Scientist: A glutamate juts from a helix beside an exposed strand on our target, the signal recognition particle 19 kDa protein. The binder facing it is a nanobody.

The target sequence is: MGRFVVWPSELDSRLSRKYGRIVPRSIAVESPRVEEIVRAAEELKFKVIRVEEDKLNPRLSGIDEELRTFGMIVLESPYGKSKSLKLIAQKIREFRRRSA

The starting nanobody is: QVQLVESGGGLVQPGRSLRLSCAASGYKVSRALNAWYRQAPGKQRELVASIGILGSVEYADSVKGRFTISRDNGKNTVYLQMNSLKPEDTAVYYCNVSDDEYWGQGTQVTVSS

In silico complex, binder last:
Amino acid sequence: MGRFVVWPSELDSRLSRKYGRIVPRSIAVESPRVEEIVRAAEELKFKVIRVEEDKLNPRLSGIDEELRTFGMIVLESPYGKSKSLKLIAQKIREFRRRSA
Amino acid sequence: QVQLVESGGGLVQPGRSLRLSCAASGYKVSRALNAWYRQAPGKQRELVASIGILGSVEYADSVKGRFTISRDNGKNTVYLQMNSLKPEDTAVYYCNVSDDEYWGQGTQVTVSS
Repeated sequence: MGRFVVWPSELDSRLSRKYGRIVPRSIAVESPRVEEIVRAAEELKFKVIRVEEDKLNPRLSGIDEELRTFGMIVLESPYGKSKSLKLIAQKIREFRRRSA
Repeated sequence: QVQLVESGGGLVQPGRSLRLSCAASGYKVSRALNAWYRQAPGKQRELVASIGILGSVEYADSVKGRFTISRDNGKNTVYLQMNSLKPEDTAVYYCNVSDDEYWGQGTQVTVSS
């Protein structure tokens, strides 16, 4: 089990890797919300330790305001951070398709 | 500064009920995993119940059907309703927030004839 910080920007298809996107753009999601990430993590049986809704990823300093996403989530997962984020992004895409 | 204050413990007869409260200050319980643990003399601290940020709950097998964890976000308080108490439930009960990060000082529950 590994514990790590997740920033919404890390799976955001609107952002370049320079601004901290970790998930490949083809898997990433547009403007992911903290609620979506928490829901996805819980459905994947990851442990959601806490959220900090007011925190901004330092890598977003200087980015256009419309791209500036707030939020920090602490997760625990049986996988590494990169794989966990890919699974989360895929699950959010599922949620959004079901809501469409 | 985060503070957790447990209350509601006491001495009760088998089959009775108690409701434990964990009032938090300096942190919002709605934004973290909340849990109740217990520790009997000479035993390891064990998870009793947990409630996630979105309200999902988990229980130890020994308390399923008898205990209910809940949270009142407006009062920033986590509860443990303990029904059908057994002598085996005798322990110090601890409130936990953010998985091991913040702990209360504990409240004693004693179930005895």

How do they meet?

Colleague: Binder R31 and L33, in CDR1, pair backbone to backbone with target V51 and I49 on the strand. CDR2 lies against the helix carrying that glutamate, target E42, and acidic CDR3 residues meet target R3, K47 and R50. Numbering runs sequentially along each chain, without an antibody scheme. All structures and outcomes here come from computation, not experiment.

Scientist: Each step changes the best binder so far, the baseline. Can you tell me whether A32->I damages the interface?

Colleague: Yes, predicted binding suffers badly. Binder A32 in CDR1 rests against target R50, and with isoleucine the nanobody has no reliable placement. A branched side chain probably lacks room between the residues that pair with the strand. Alanine stays.

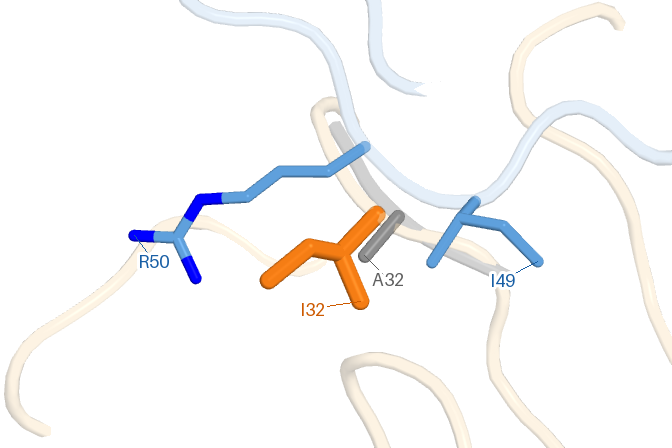
A32->I near target I49 and R50, with the old side chain gray, the new one orange and target residues blue. Only one of the repeated predictions is pictured each time, with dashes for its possible hydrogen bonds; only those that persist from model to model count as bonds in the text.

Scientist: How would G52->S change the interaction?

Colleague: It would likely strengthen it. Binder G52 in CDR2 only grazes target E42, whereas serine hydrogen-bonds to it, and the backbones of binder I53 and L54 now do too. The small hydroxyl seems to settle the loop around the carboxylate, outweighing the lost contact of binder I53 with target V51 and the lost salt bridge from binder D99 to target K47. S52 joins the baseline.

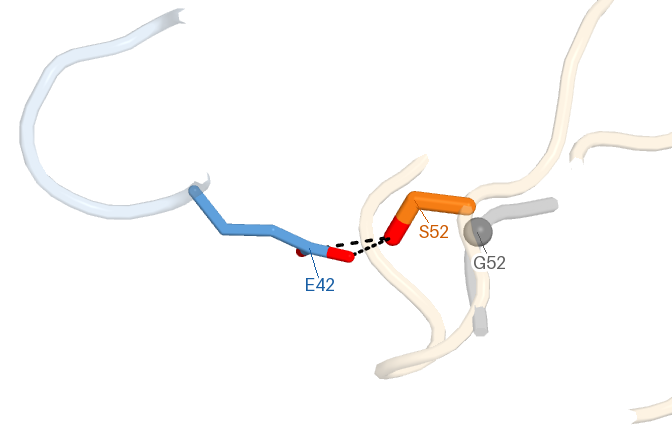
G52->S beside target E42.

Scientist: Is L54->W bad news for binding?

Colleague: Yes, predicted binding falls sharply. Binder L54 in CDR2 lies across target V38, R39 and E42, with its backbone bonded to E42. Tryptophan gives no convincing complex, perhaps because its ring is too large to sit against the helix.

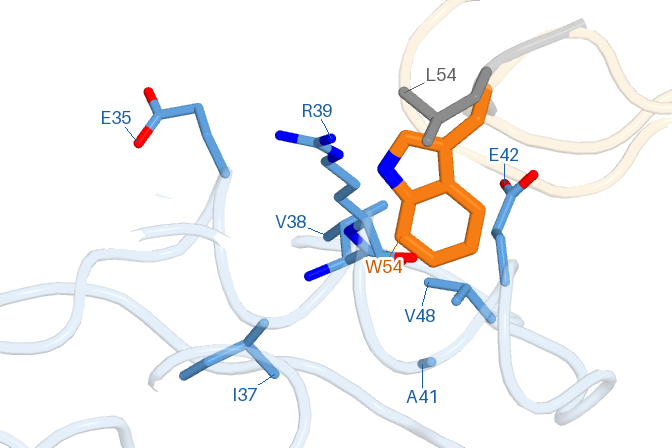
L54->W laid onto the earlier design's pose, with target E35, I37, V38, R39, A41, E42 and V48.

Scientist: True or false: compared with the baseline, L54->V changes binding very little.

Colleague: False; modelled binding deteriorates greatly, again without a dependable arrangement. Valine is hydrophobic but shorter, and branches nearer the backbone. Together with tryptophan, it suggests that this helix surface needs leucine's particular shape. L54 stays.

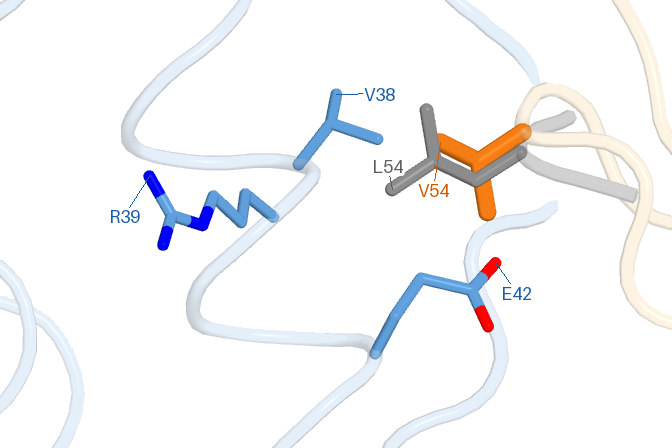
L54->V with target V38, R39 and E42.

Scientist: Does the L33->N variant retain less affinity than the baseline?

Colleague: Yes, it is predicted to retain less. Asparagine keeps the backbone hydrogen bond to target I49 but gives up leucine's packing against that residue. The lost hydrophobic contact probably costs more than is recovered when binder D99 regains its salt bridge to target K47. Leucine is kept.

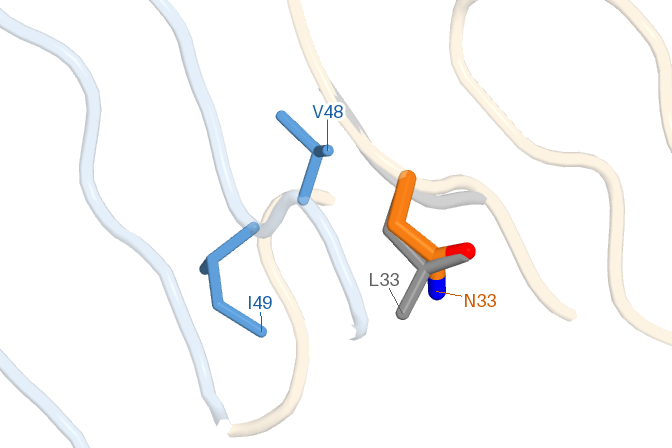
L33->N beside target V48 and I49.

Scientist: True or false: A32->P strengthens binding.

Colleague: False; predicted binding gets much weaker. Where alanine touches target R50, proline leaves no trustworthy pose to inspect. Its ring may crowd the site or distort the backbone pairing on either side, so the change is dropped.

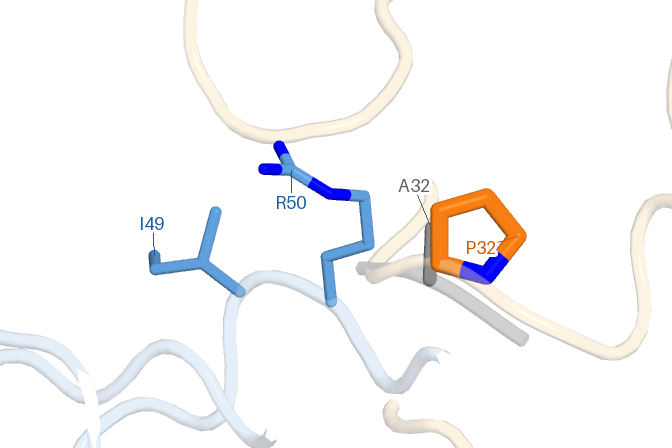
A32->P near target I49 and R50.

Scientist: Would S56->R damage the interface?

Colleague: No, binding likely holds. Binder S56 in CDR2 hardly reaches target E42. Arginine hydrogen-bonds to that residue's backbone but also brings positive charge near target K45, and the effects may cancel. The baseline keeps serine.

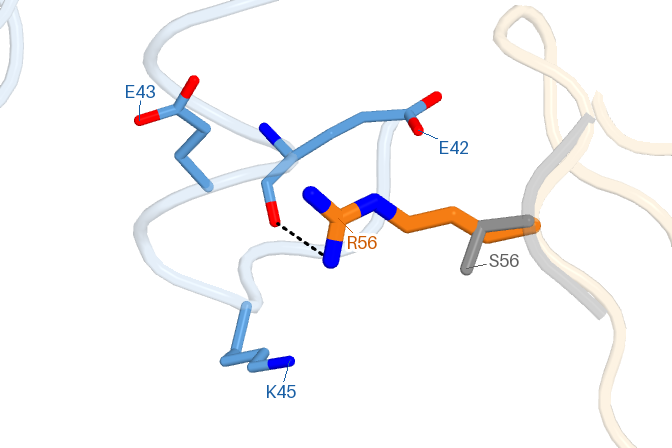
S56->R with target E42, E43 and K45.

Scientist: How would R31->L and D99->S together change the interaction?

Colleague: They are expected to strengthen it. In CDR1, leucine keeps arginine's backbone bond to target V51 and adds packing against target V51 and E53. In CDR3, serine replaces aspartate's salt bridge to target R3 with a hydrogen bond, still touches target I49, and removes a negative charge near target E76. Binder I53 loses contact with target R50. Better packing and less repulsion could each help, but neither change is tested alone. Both enter the baseline.

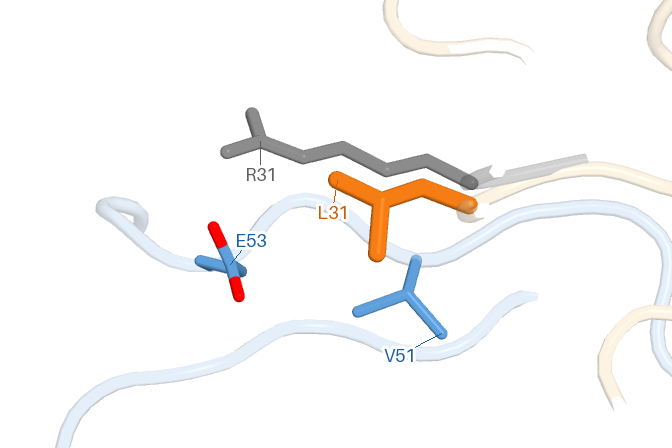
R31->L beside target V51 and E53.

Scientist: Frankly, is L31->Y bad news for binding?

Colleague: Yes, computed binding suffers greatly. Tyrosine preserves the backbone bond to target V51 and the contact with target E53, but loses the packing on V51, while binder I53 regains target R50. Leucine may fit the valine better than a flat ring does, though these contacts hardly explain so large a drop. L31 remains.

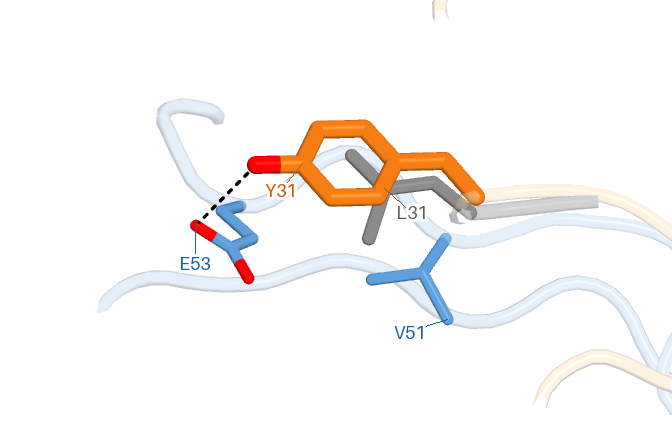
L31->Y beside target V51 and E53.

Scientist: True or false: I53->W makes little difference to binding.

Colleague: False; predicted binding deteriorates severely. Binder I53 in CDR2 nestles against target V38 and V48, where helix meets strand, and its backbone bonds to target E42. With tryptophan, no clear binding mode emerges. The space probably cannot take so large a ring.

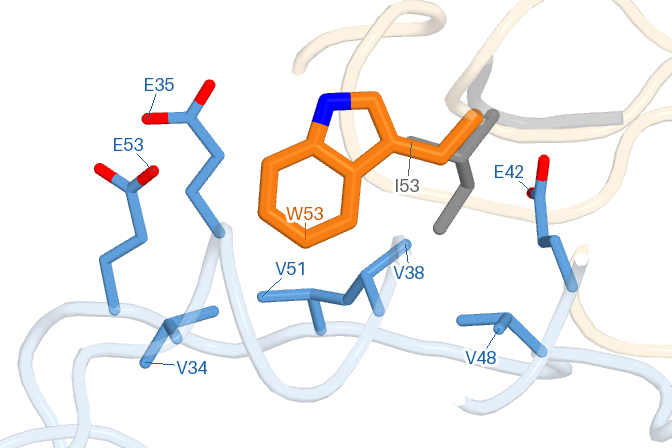
I53->W among target V34, E35, V38, E42, V48, V51 and E53.

Scientist: Does I53->N leave less affinity than the baseline has?

Colleague: Yes, far less is predicted, and the nanobody's position again becomes uncertain. Asparagine is near isoleucine in size, so bulk is an unlikely cause. Its polar amide is presumably a poor partner for the target's valines. Isoleucine stays.

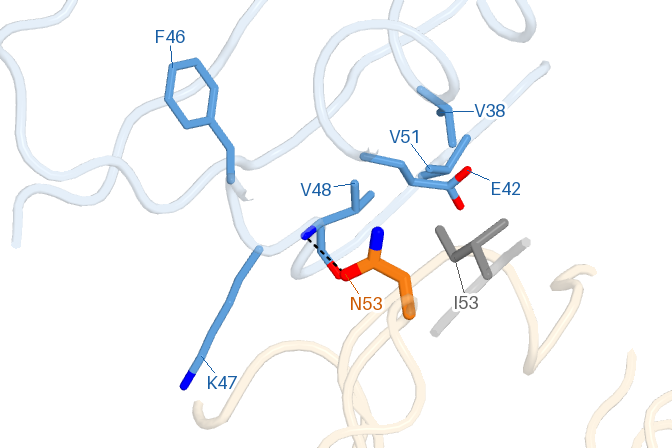
I53->N among target V38, E42, F46, K47, V48 and V51.

Scientist: True or false: S52->L strengthens binding.

Colleague: False; modelled binding gets far weaker. Leucine presses against target E42 but cannot supply serine's hydrogen bond. Covering a carboxylate with hydrocarbon while removing a polar partner is probably costly, and the change is discarded.

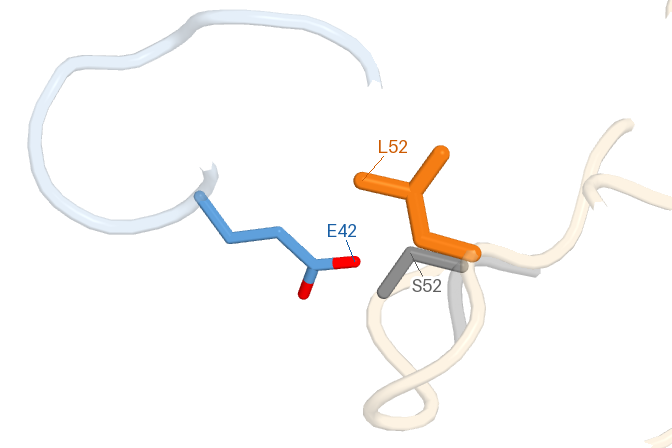
S52->L beside target E42.

Scientist: Can you tell me whether L33->N damages the interface of the current baseline?

Colleague: Yes, binding likely suffers, this time heavily. The backbone bond to target I49 survives, but the side chain leaves I49 and leans on target K47. That again points to the value of leucine's hydrophobic contact, without explaining why the penalty is larger here. L33 stays.

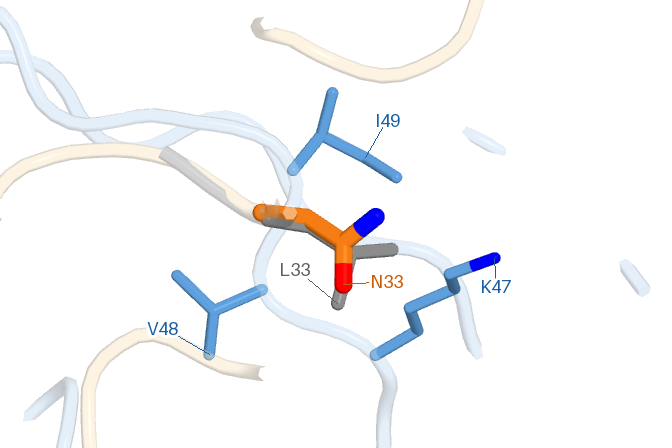
L33->N with target K47, V48 and I49.

Scientist: How would D100->F affect the interaction?

Colleague: It would likely weaken it. In this baseline, binder D100 in CDR3 forms a salt bridge with target R3, whereas phenylalanine finds no lasting contact. The change appears to surrender a charge pair for nothing, so aspartate is retained.

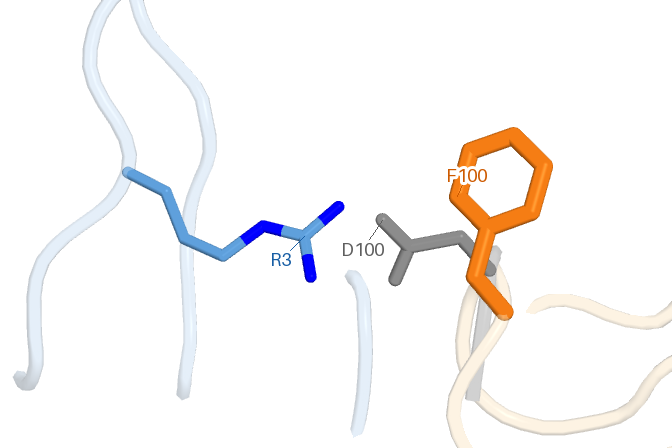
D100->F near target R3.

Scientist: Is S52->N bad news for binding?

Colleague: Yes, predicted binding drops steeply. Asparagine still hydrogen-bonds to target E42 and also packs against it, but the backbones of binder I53 and L54 lose their bonds to that glutamate. The longer side chain seems to make its own bond at the expense of the loop's fit.

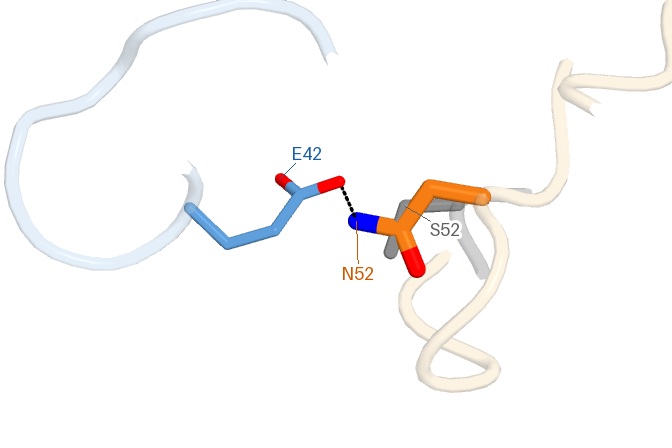
S52->N beside target E42.

Scientist: True or false: compared with the baseline, S52->K changes binding very little.

Colleague: False; binding is expected to deteriorate. Lysine lies against target E42 with no salt bridge to replace serine's hydrogen bond. Its positive charge might explain why it fares less badly than leucine or asparagine, but geometry seems to matter more than charge. S52 stays.

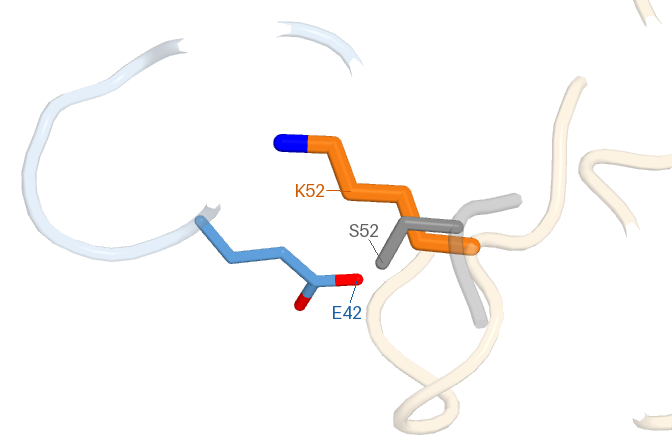
S52->K beside target E42.

Scientist: Does the I53->F variant retain less affinity?

Colleague: Yes, much less in the prediction. Phenylalanine keeps the contacts with target V38 and V48 and the backbone bond to target E42, and even reaches target V51. The contacts don't explain the loss, though the ring may strain the fit. The baseline keeps I53.

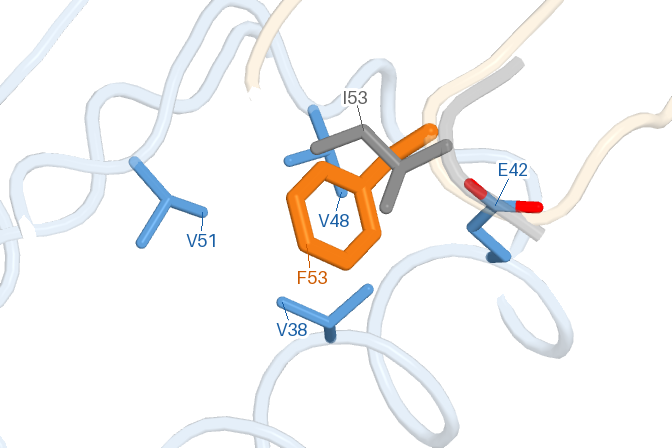
I53->F among target V38, E42, V48 and V51.

Scientist: True or false: S98->A strengthens binding.

Colleague: True, predicted binding improves. Binder S98 in CDR3 only skims target I49 and R50, while alanine settles against R50. Binder E101 gains packing on that arginine as binder Y27 loses it. A methyl group may suit the hydrocarbon stretch of arginine better than a hydroxyl does. A98 is carried forward.

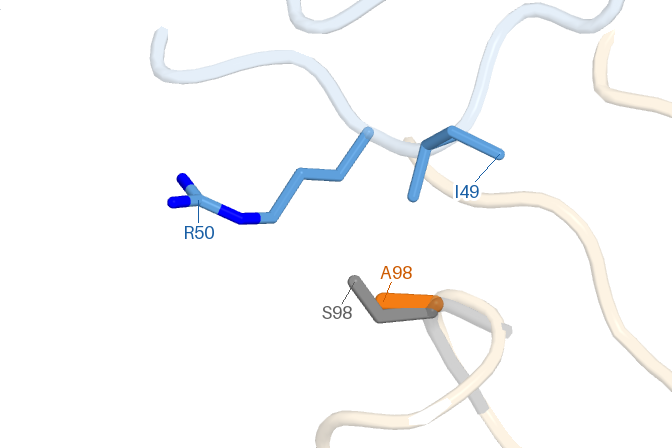
S98->A near target I49 and R50.

Scientist: Would S56->A damage the interface?

Colleague: No, binding likely holds. Alanine, like serine, makes only glancing contact with target E42. Since arginine is also neutral in effect, this position seems to contribute little. The baseline is unchanged.

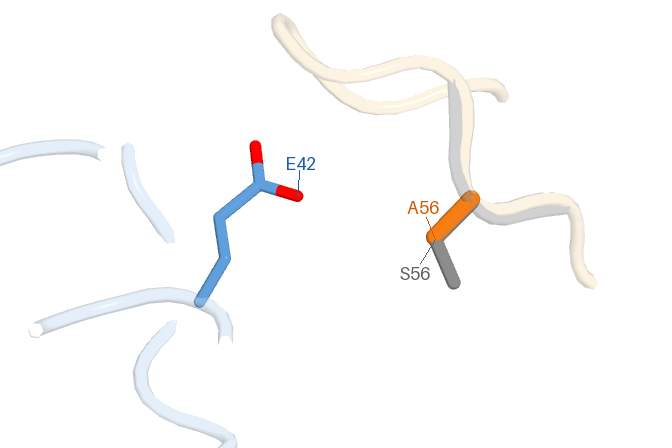
S56->A near target E42.

Scientist: Which design comes out best overall?

Colleague: The one combining G52->S, R31->L, D99->S and S98->A. It is predicted to bind far better than the starting nanobody, and its interface is modelled with confidence.

Its sequence is: QVQLVESGGGLVQPGRSLRLSCAASGYKVSLALNAWYRQAPGKQRELVASISILGSVEYADSVKGRFTISRDNGKNTVYLQMNSLKPEDTAVYYCNVASDEYWGQGTQVTVSS

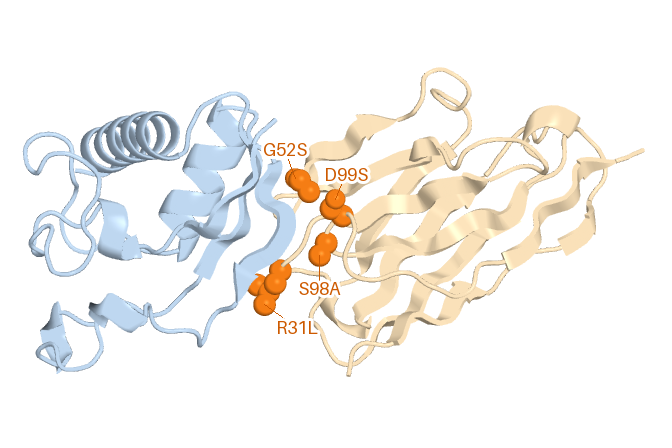
The whole final complex, with the target pale blue, the binder pale orange and side chains that differ from the start as orange spheres.

Scientist: So what does this target want from a binder?

Colleague: Along the strand, the predictions favor backbone pairing supported by aliphatic side chains: binder L31 against target V51 and E53, binder L33 against target K47 and I49, and a small alanine between them.

At the helix, they favor a CDR2 loop that holds target E42 through the hydroxyl of binder S52 and the backbones of binder I53 and L54. The isoleucine fits against target V38 and V48, and the leucine covers target V38, R39 and E42. Binder position 56 tolerates both a small and a long side chain.

In CDR3, they favor small or acidic partners for the target's arginines: binder A98 and E101 at target R50, and binder D100 and S99 at target R3, although that serine is only assessed together with L31.

The predictions argue against larger side chains or proline at binder position 32, anything bulkier than serine at 52, aromatic rings at 31, 53, 54 or 100, asparagine at 33 or 53, and shortening 54 to valine. They favor side chains of closely matched size and polarity, even over ones that touch more of the target.